# Editing a minibinder against ribosome-binding factor A

The target is ribosome-binding factor A from Chlamydiota.

Target sequence: MQRKRIKRLNSLLKEVLADVVMKEVKDPRLAPLVTVTNVNISNDLHHAKVYVSIIGNDKEKRETLEALESGAGFIAISASKKVTMRYFPALIFKLDTTVEEQMKVDSLIEKIHREDEKRQTDNHS

Starting binder sequence: GFAARLAASRARFAEILLIDDPARFDDAFWPLYDAVEDAIYELEDVIEESGGGSPEDRRLYREFEALKERMEEANHEAKRRWAQ

A model of the two together, with the target as the first chain:
Amino acid sequence: MQRKRIKRLNSLLKEVLADVVMKEVKDPRLAPLVTVTNVNISNDLHHAKVYVSIIGNDKEKRETLEALESGAGFIAISASKKVTMRYFPALIFKLDTTVEEQMKVDSLIEKIHREDEKRQTDNHS
Amino acid sequence: GFAARLAASRARFAEILLIDDPARFDDAFWPLYDAVEDAIYELEDVIEESGGGSPEDRRLYREFEALKERMEEANHEAKRRWAQ
């Protein structure tokens, strides 16, 4: 029960926080492409680690994280109005580099699929 | 069973809707909300373990989900009203 509740809260917060960050955070330090990729709420529900993917150089990534941390209270208040939770967790923003690694793998897979399609089309059986 | 729990939850929810004090509303609302979520998770397990569940299990699951949504809407409406 608690594990399923945590899983559901993580999914809900991911959706809501993505919306709040996209629509309501106006800090000029934010990179243009910021994605909430994962949320990990603590078992006592007091804290939530919010993983974000940021497209940009290292400086732009750090500045974006600083903007999110500076706005964490505002983000929490905005998000709390869009969910059904008795107490809203404190937000801790973390950089997620997995999306960059995934994009490299996806590019390789796409090249492989194009090569396979050429072979199948040439054989036609 | 789940049918009795659903009926009890609906009756309790109707009682909670009459509470006009924010603190008393919260103290009643959140235990029921958690119990409704627990029923949903238990039904998910039953449905998964039985390879899709019976039609009654699936119906009860949908009805608990609908109750949860109504509770969420009512909670938001109550909070808006009290915020003035």

Every structure and binding effect described here is inferred by computation, and none is measured.

## Round 1: E37Q/D38Q/D45S

If E37Q/D38Q/D45S goes ahead, the template, for now the starting design, is predicted to remain the better binder. On the binder's second helix, E37 and D38 form salt bridges with the target's R5, and D45 forms one with its K4. The variant cannot be placed reliably on the target, plausibly because neutral side chains lose the attraction to this positive patch.

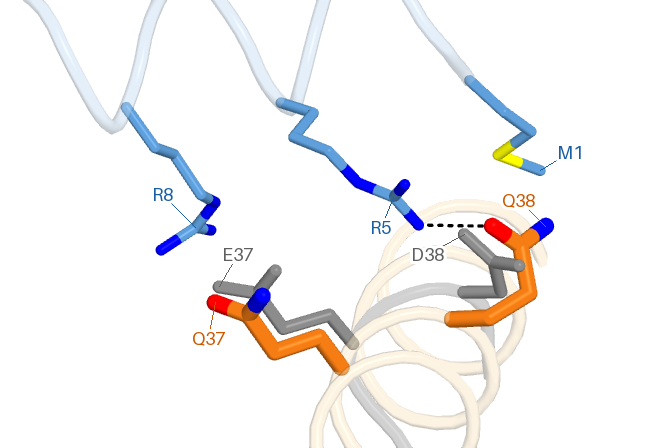
E37Q and D38Q beside the target's M1, R5 and R8, with old side chains in gray, new ones in orange and target residues in blue. Here and below, any dashes link polar atoms that lie close in one sampled model; the description keeps to bonds found in a majority of the models.

## Round 2: W30V/D45N

The W30V/D45N variant loses a great deal of predicted affinity. The binder's W30 lies against the target loop formed by T84, M85 and R86. Valine offers much less surface, while asparagine at 45 removes a charge facing the target's K4. Either could hurt, and the variant's position is too uncertain to show new contacts.

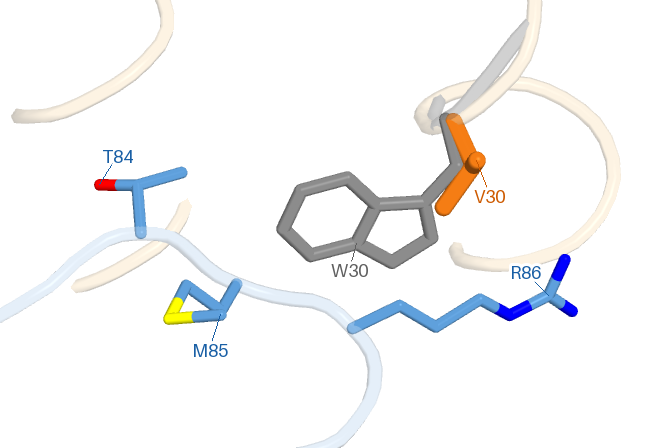
W30V, laid onto the template's pose, beside the target's T84, M85 and R86.

## Round 3: Y33A/N75Q

With Y33A/N75Q, the binder is expected to hold the target less well. Its Y33 rests against the target's T84, which N75, on the third helix, only grazes. No dependable pose emerges. Losing the tyrosine ring seems the likelier cause, though the longer glutamine may contribute.

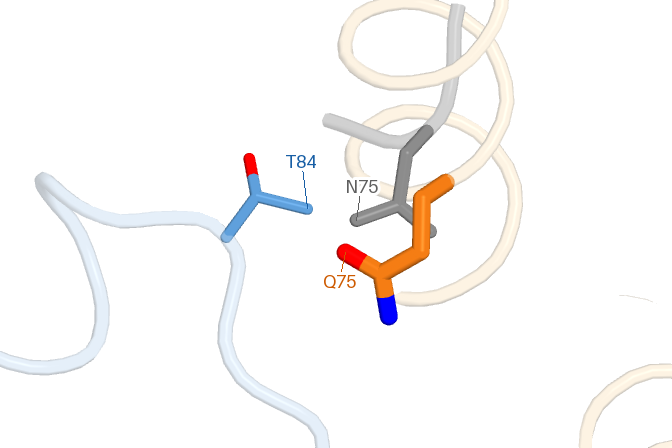
N75Q beside the target's T84.

## Round 4: F29Y/Y41M

Under F29Y/Y41M, computed affinity moves sharply downward. The binder's F29 touches the target's T84, and Y41 spreads across its M1, K4, R5 and R8. One edit adds a polar hydroxyl, and the other swaps a broad ring for a flexible chain. With no trustworthy placement for the variant, their effects cannot be separated.

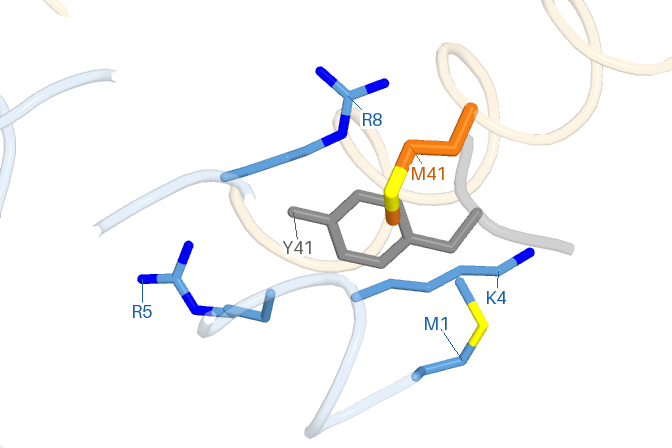
Y41M among the target's M1, K4, R5 and R8.

## Round 5: D26S/E44R/D45T

Introduce D26S/E44R/D45T and what you get is a steep decline in predicted binding. The binder's D26 only brushes the target's R86, and E44 has no lasting partner, but D45 pairs with the target's K4. The new pose is unresolved. Removing three acids and adding an arginine probably makes the binder a poor match for this basic surface.

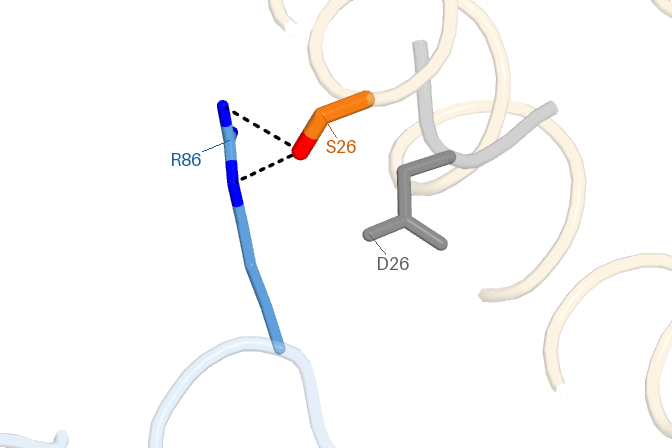
D26S beside the target's R86.

## Round 6: E37Q/K68R

In the E37Q/K68R variant, the modelled bond with the target is about as strong as in the template. Q37 gives up the salt bridge to the target's R5 and only skims R5 and R8. On the third helix, R68 keeps a positive charge near the target's R8, just as lysine did. E37's charge looks dispensable here, which hints that round 1's loss involves D38 or D45. Neither edit is kept.

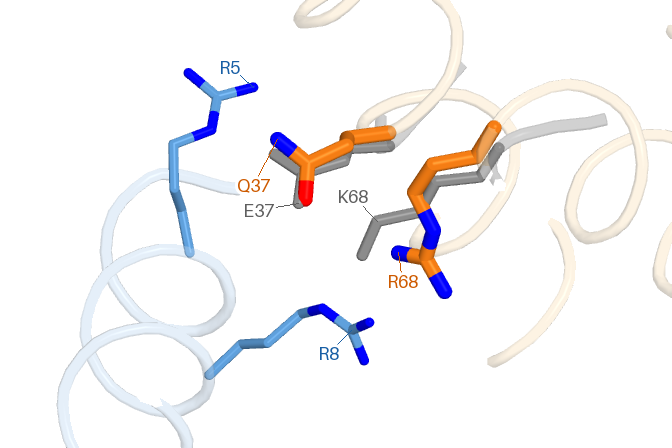
E37Q and K68R near the target's R5 and R8.

## Round 7: D27G/E44I

If D27G/E44I goes ahead, the template is predicted to be roughly matched as a binder. Glycine loses D27's salt bridge to the target's R86, and I44 makes only glancing contact with its K4. Elsewhere, the binder's E48 gains a salt bridge to K4, while Y41 and E42 let go of the target's M1. Gains and losses may cancel, and the template stays.

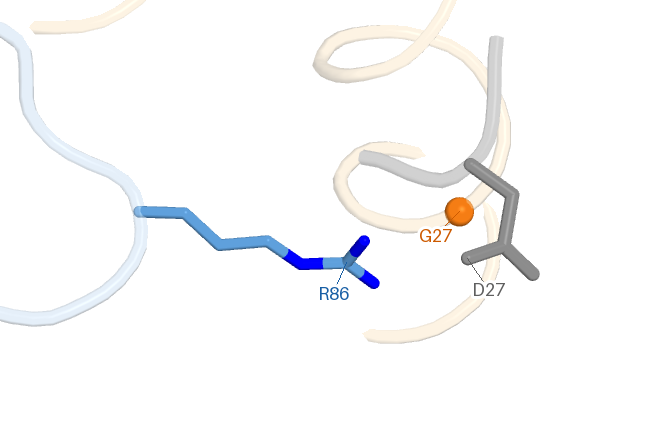
D27G beside the target's R86.

## Round 8: W30F/N75S

The W30F/N75S variant gains predicted affinity and becomes the template. F30 covers the same target residues as tryptophan, T84, M85 and R86, and S75 touches T84 as lightly as asparagine did. The contacts therefore don't explain the gain. A smaller ring may fit the loop more comfortably, but neither edit is tested alone.

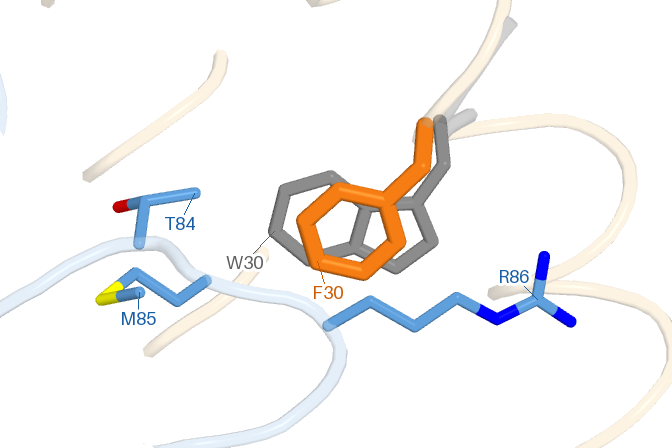
W30F against the target's T84, M85 and R86.

## Round 9: R24A/K68F/H76L

Here's the deal with R24A/K68F/H76L: it is predicted to bind the target far better, and all three edits join the template. F68 replaces a positive charge near the target's R8 with a ring that lies against it. L76 gives up histidine's hydrogen bonds to the target's T84 and V83 backbone, and nestles against K82 and V83. Position 24 has no stable contact before or after.

Nearby, the binder's E72 gains a salt bridge to R8, E37 settles against R5, and S75 against T84. Relieving repulsion and adding nonpolar contact could both help, though the credit belongs to the set.

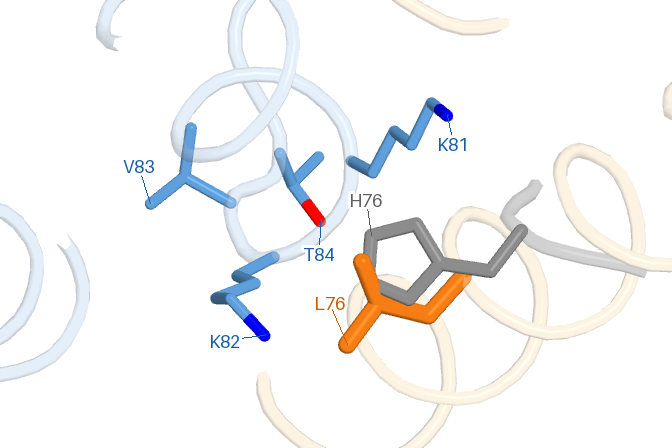
H76L beside the target's K81, K82, V83 and T84.

## Round 10: F30Y/Y33S

Under F30Y/Y33S, predicted affinity falls a long way. Y30 still meets the target's T84, M85 and R86, but S33 loses tyrosine's hold on T84. New contacts from the binder's D34 to R5 and E37 to R8 do not make up for the changes. As in round 3, the missing ring at 33 is a suspect, although the added hydroxyl at 30 could also cost something.

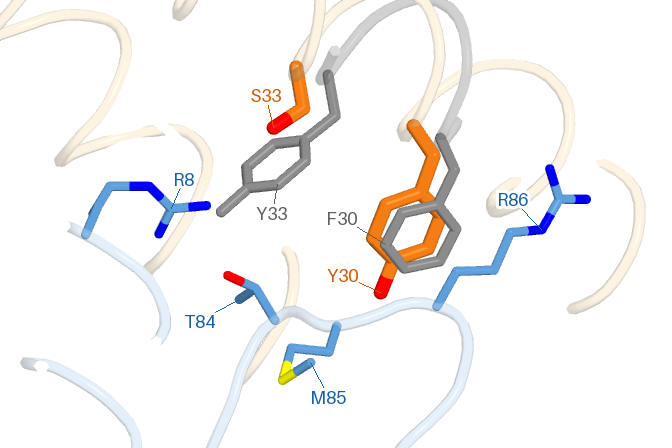
F30Y and Y33S with the target's R8, T84, M85 and R86.

## Round 11: F68V/S75A

Introduce F68V/S75A and computed binding drops heavily. Valine loses the ring's contact with the target's R8. In the current template, S75 hydrogen-bonds to the target's T84, which alanine's side chain cannot do. The binder's E37 also loses close contact with R5, and E44 loses a salt bridge it now makes with K4. Simply being uncharged at 68 may not be enough.

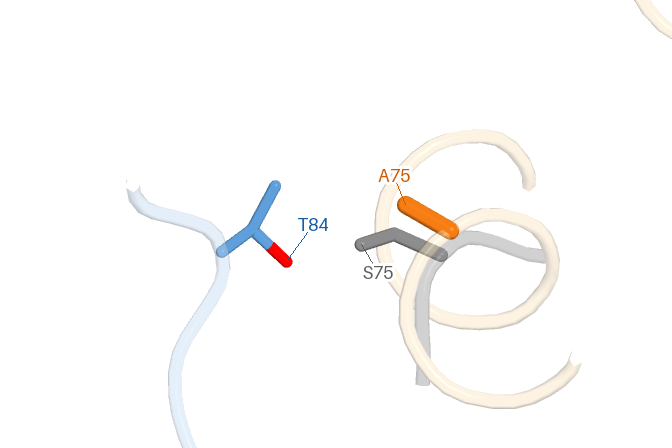
S75A beside the target's T84.

## Round 12: E42L/D45N/L76A

In the E42L/D45N/L76A variant, the bond with the target is predicted to be weaker than in the template. L42 keeps the contact with the target's M1, and N45 reduces a salt bridge with K4 to a hydrogen bond. A76 no longer reaches the target's K82 and V83. The changes at 45 and 76 plausibly outweigh a new salt bridge from the binder's D34 to R5.

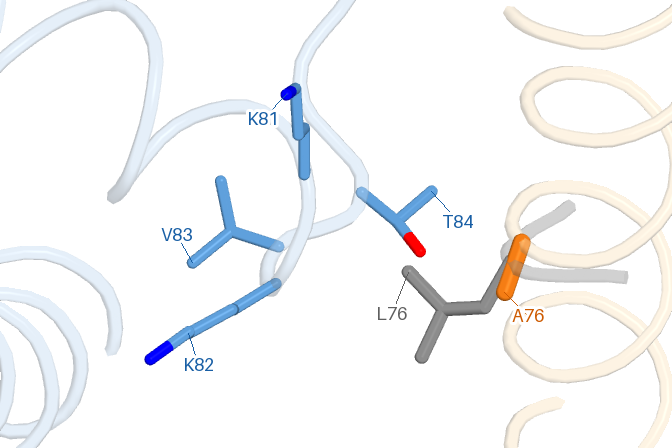
L76A beside the target's K81, K82, V83 and T84.

## Round 13: F30H/E44G/E72K

If F30H/E44G/E72K goes ahead, the template is expected to remain much the better binder. H30 keeps the contacts with the target's T84, M85 and R86, though with a more polar ring. G44 drops the salt bridge to its K4 and may loosen the helix. K72 loses the bridge to its R8 and just grazes T84, reversing a charge that seems well suited to this site.

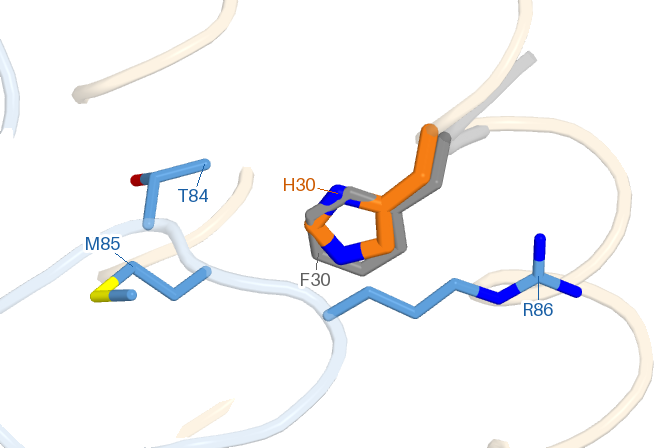
F30H against the target's T84, M85 and R86.

## Round 14: D27M/E37D/D38E

The D27M/E37D/D38E variant loses much of its modelled affinity. M27 and E38 lose the salt bridges to the target's R86 and R5, respectively. The shorter D37 keeps R5 but trades R8 for R3, also bonding to R3's backbone. The binder's Y41 shifts from M1 and K4 to R3, and D34 loses its hydrogen bond to R5's backbone.

New hydrogen bonds, from the binder's Y33 to the T84 backbone and Y61 to K4, do not rescue it. The rearrangement suggests that an acid's length matters as well as its charge.

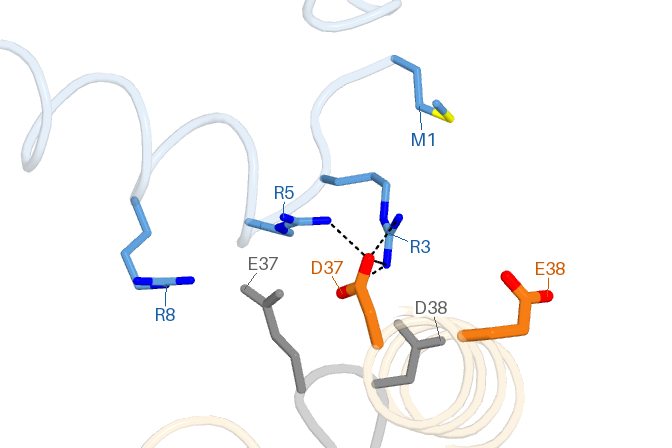
E37D and D38E with the target's M1, R3, R5 and R8.

## Round 15: Y33A/E42D/E44A

With Y33A/E42D/E44A, the binder is predicted to hold the target far less well. All three side chains get shorter: A33 loses the target's T84, D42 scarcely reaches its M1, and A44 loses the salt bridge to its K4. Removing Y33's ring again accompanies a decline, though again with other edits.

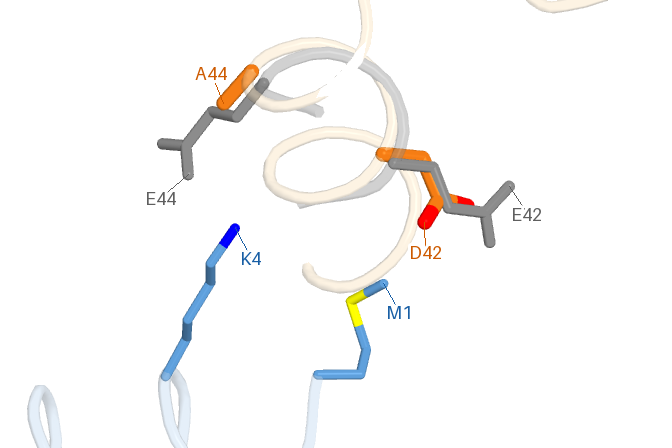
E42D and E44A near the target's M1 and K4.

## Round 16: F68W/E72Q/K79M

Under F68W/E72Q/K79M, computed affinity moves far downward. In the template, F68 and E72 engage the target's R8, while K79 hydrogen-bonds to the backbone of its S80 and V83. Tryptophan may be too bulky, glutamine lacks the charge, and methionine's side chain cannot donate those bonds. These remain guesses, since the variant has no reliable pose.

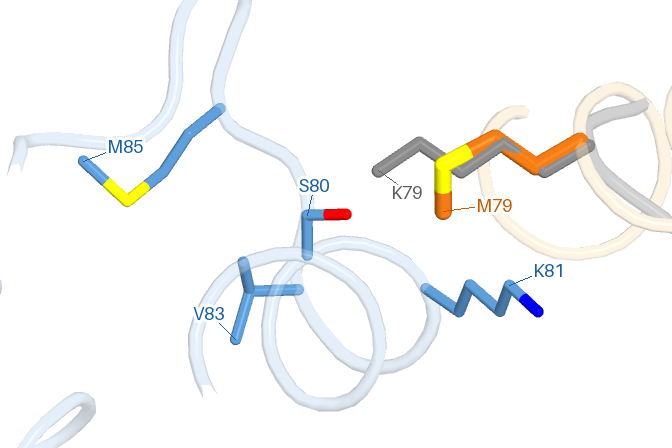
K79M, laid onto the template's pose, beside the target's S80, K81, V83 and M85.

## The design after these rounds

The best design is the template from round 9, carrying R24A/W30F/K68F/N75S/H76L. It is predicted to bind far better than the starting design, and its modelled interface is confident.

Final binder sequence: GFAARLAASRARFAEILLIDDPAAFDDAFFPLYDAVEDAIYELEDVIEESGGGSPEDRRLYREFEALFERMEEASLEAKRRWAQ

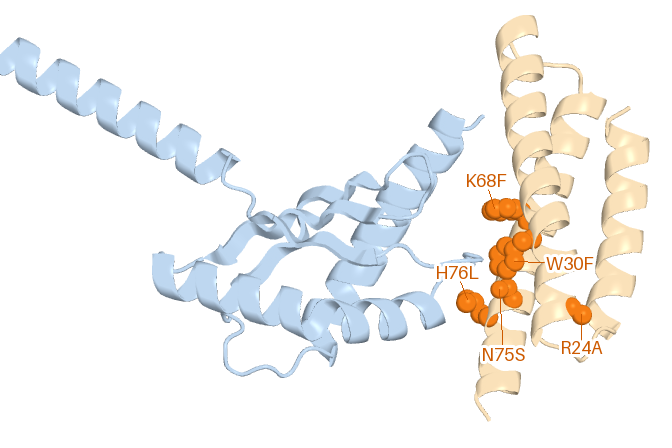
The whole final complex, with the target in pale blue, the binder in pale orange and side chains that differ from the start as orange spheres.

## What this target wants from a binder

At the target's basic K4, R5 and R8, the predictions favor acids interspersed with aromatic rings. The binder's E44 and D45 pair with K4, E37 and D38 with R5, and E37 and E72 with R8. D34 bonds to R5's backbone, Y41 covers M1, K4 and R5, and F68 lies against R8. Every variant replacing D45 or E72 fares worse, whereas E37, E44 and D27, the partner of the target's R86, can each be replaced in some setting without a clear predicted cost.

Along the target's stretch from S80 to R86, the predictions favor rings at binder positions 29, 30 and 33, with phenylalanine at 30, and a leucine at 76 against K82 and V83. They also favor hydrogen-bond donors on the third helix: S75 for T84, and K79 for the target's backbone.

Because the edits come in groups, these preferences are inferences. The predictions argue against positive charge facing R8, stripping several acids at once, exchanging the acid lengths at 37 and 38, and putting small side chains in place of the larger ones at 30, 33, 68 and 76.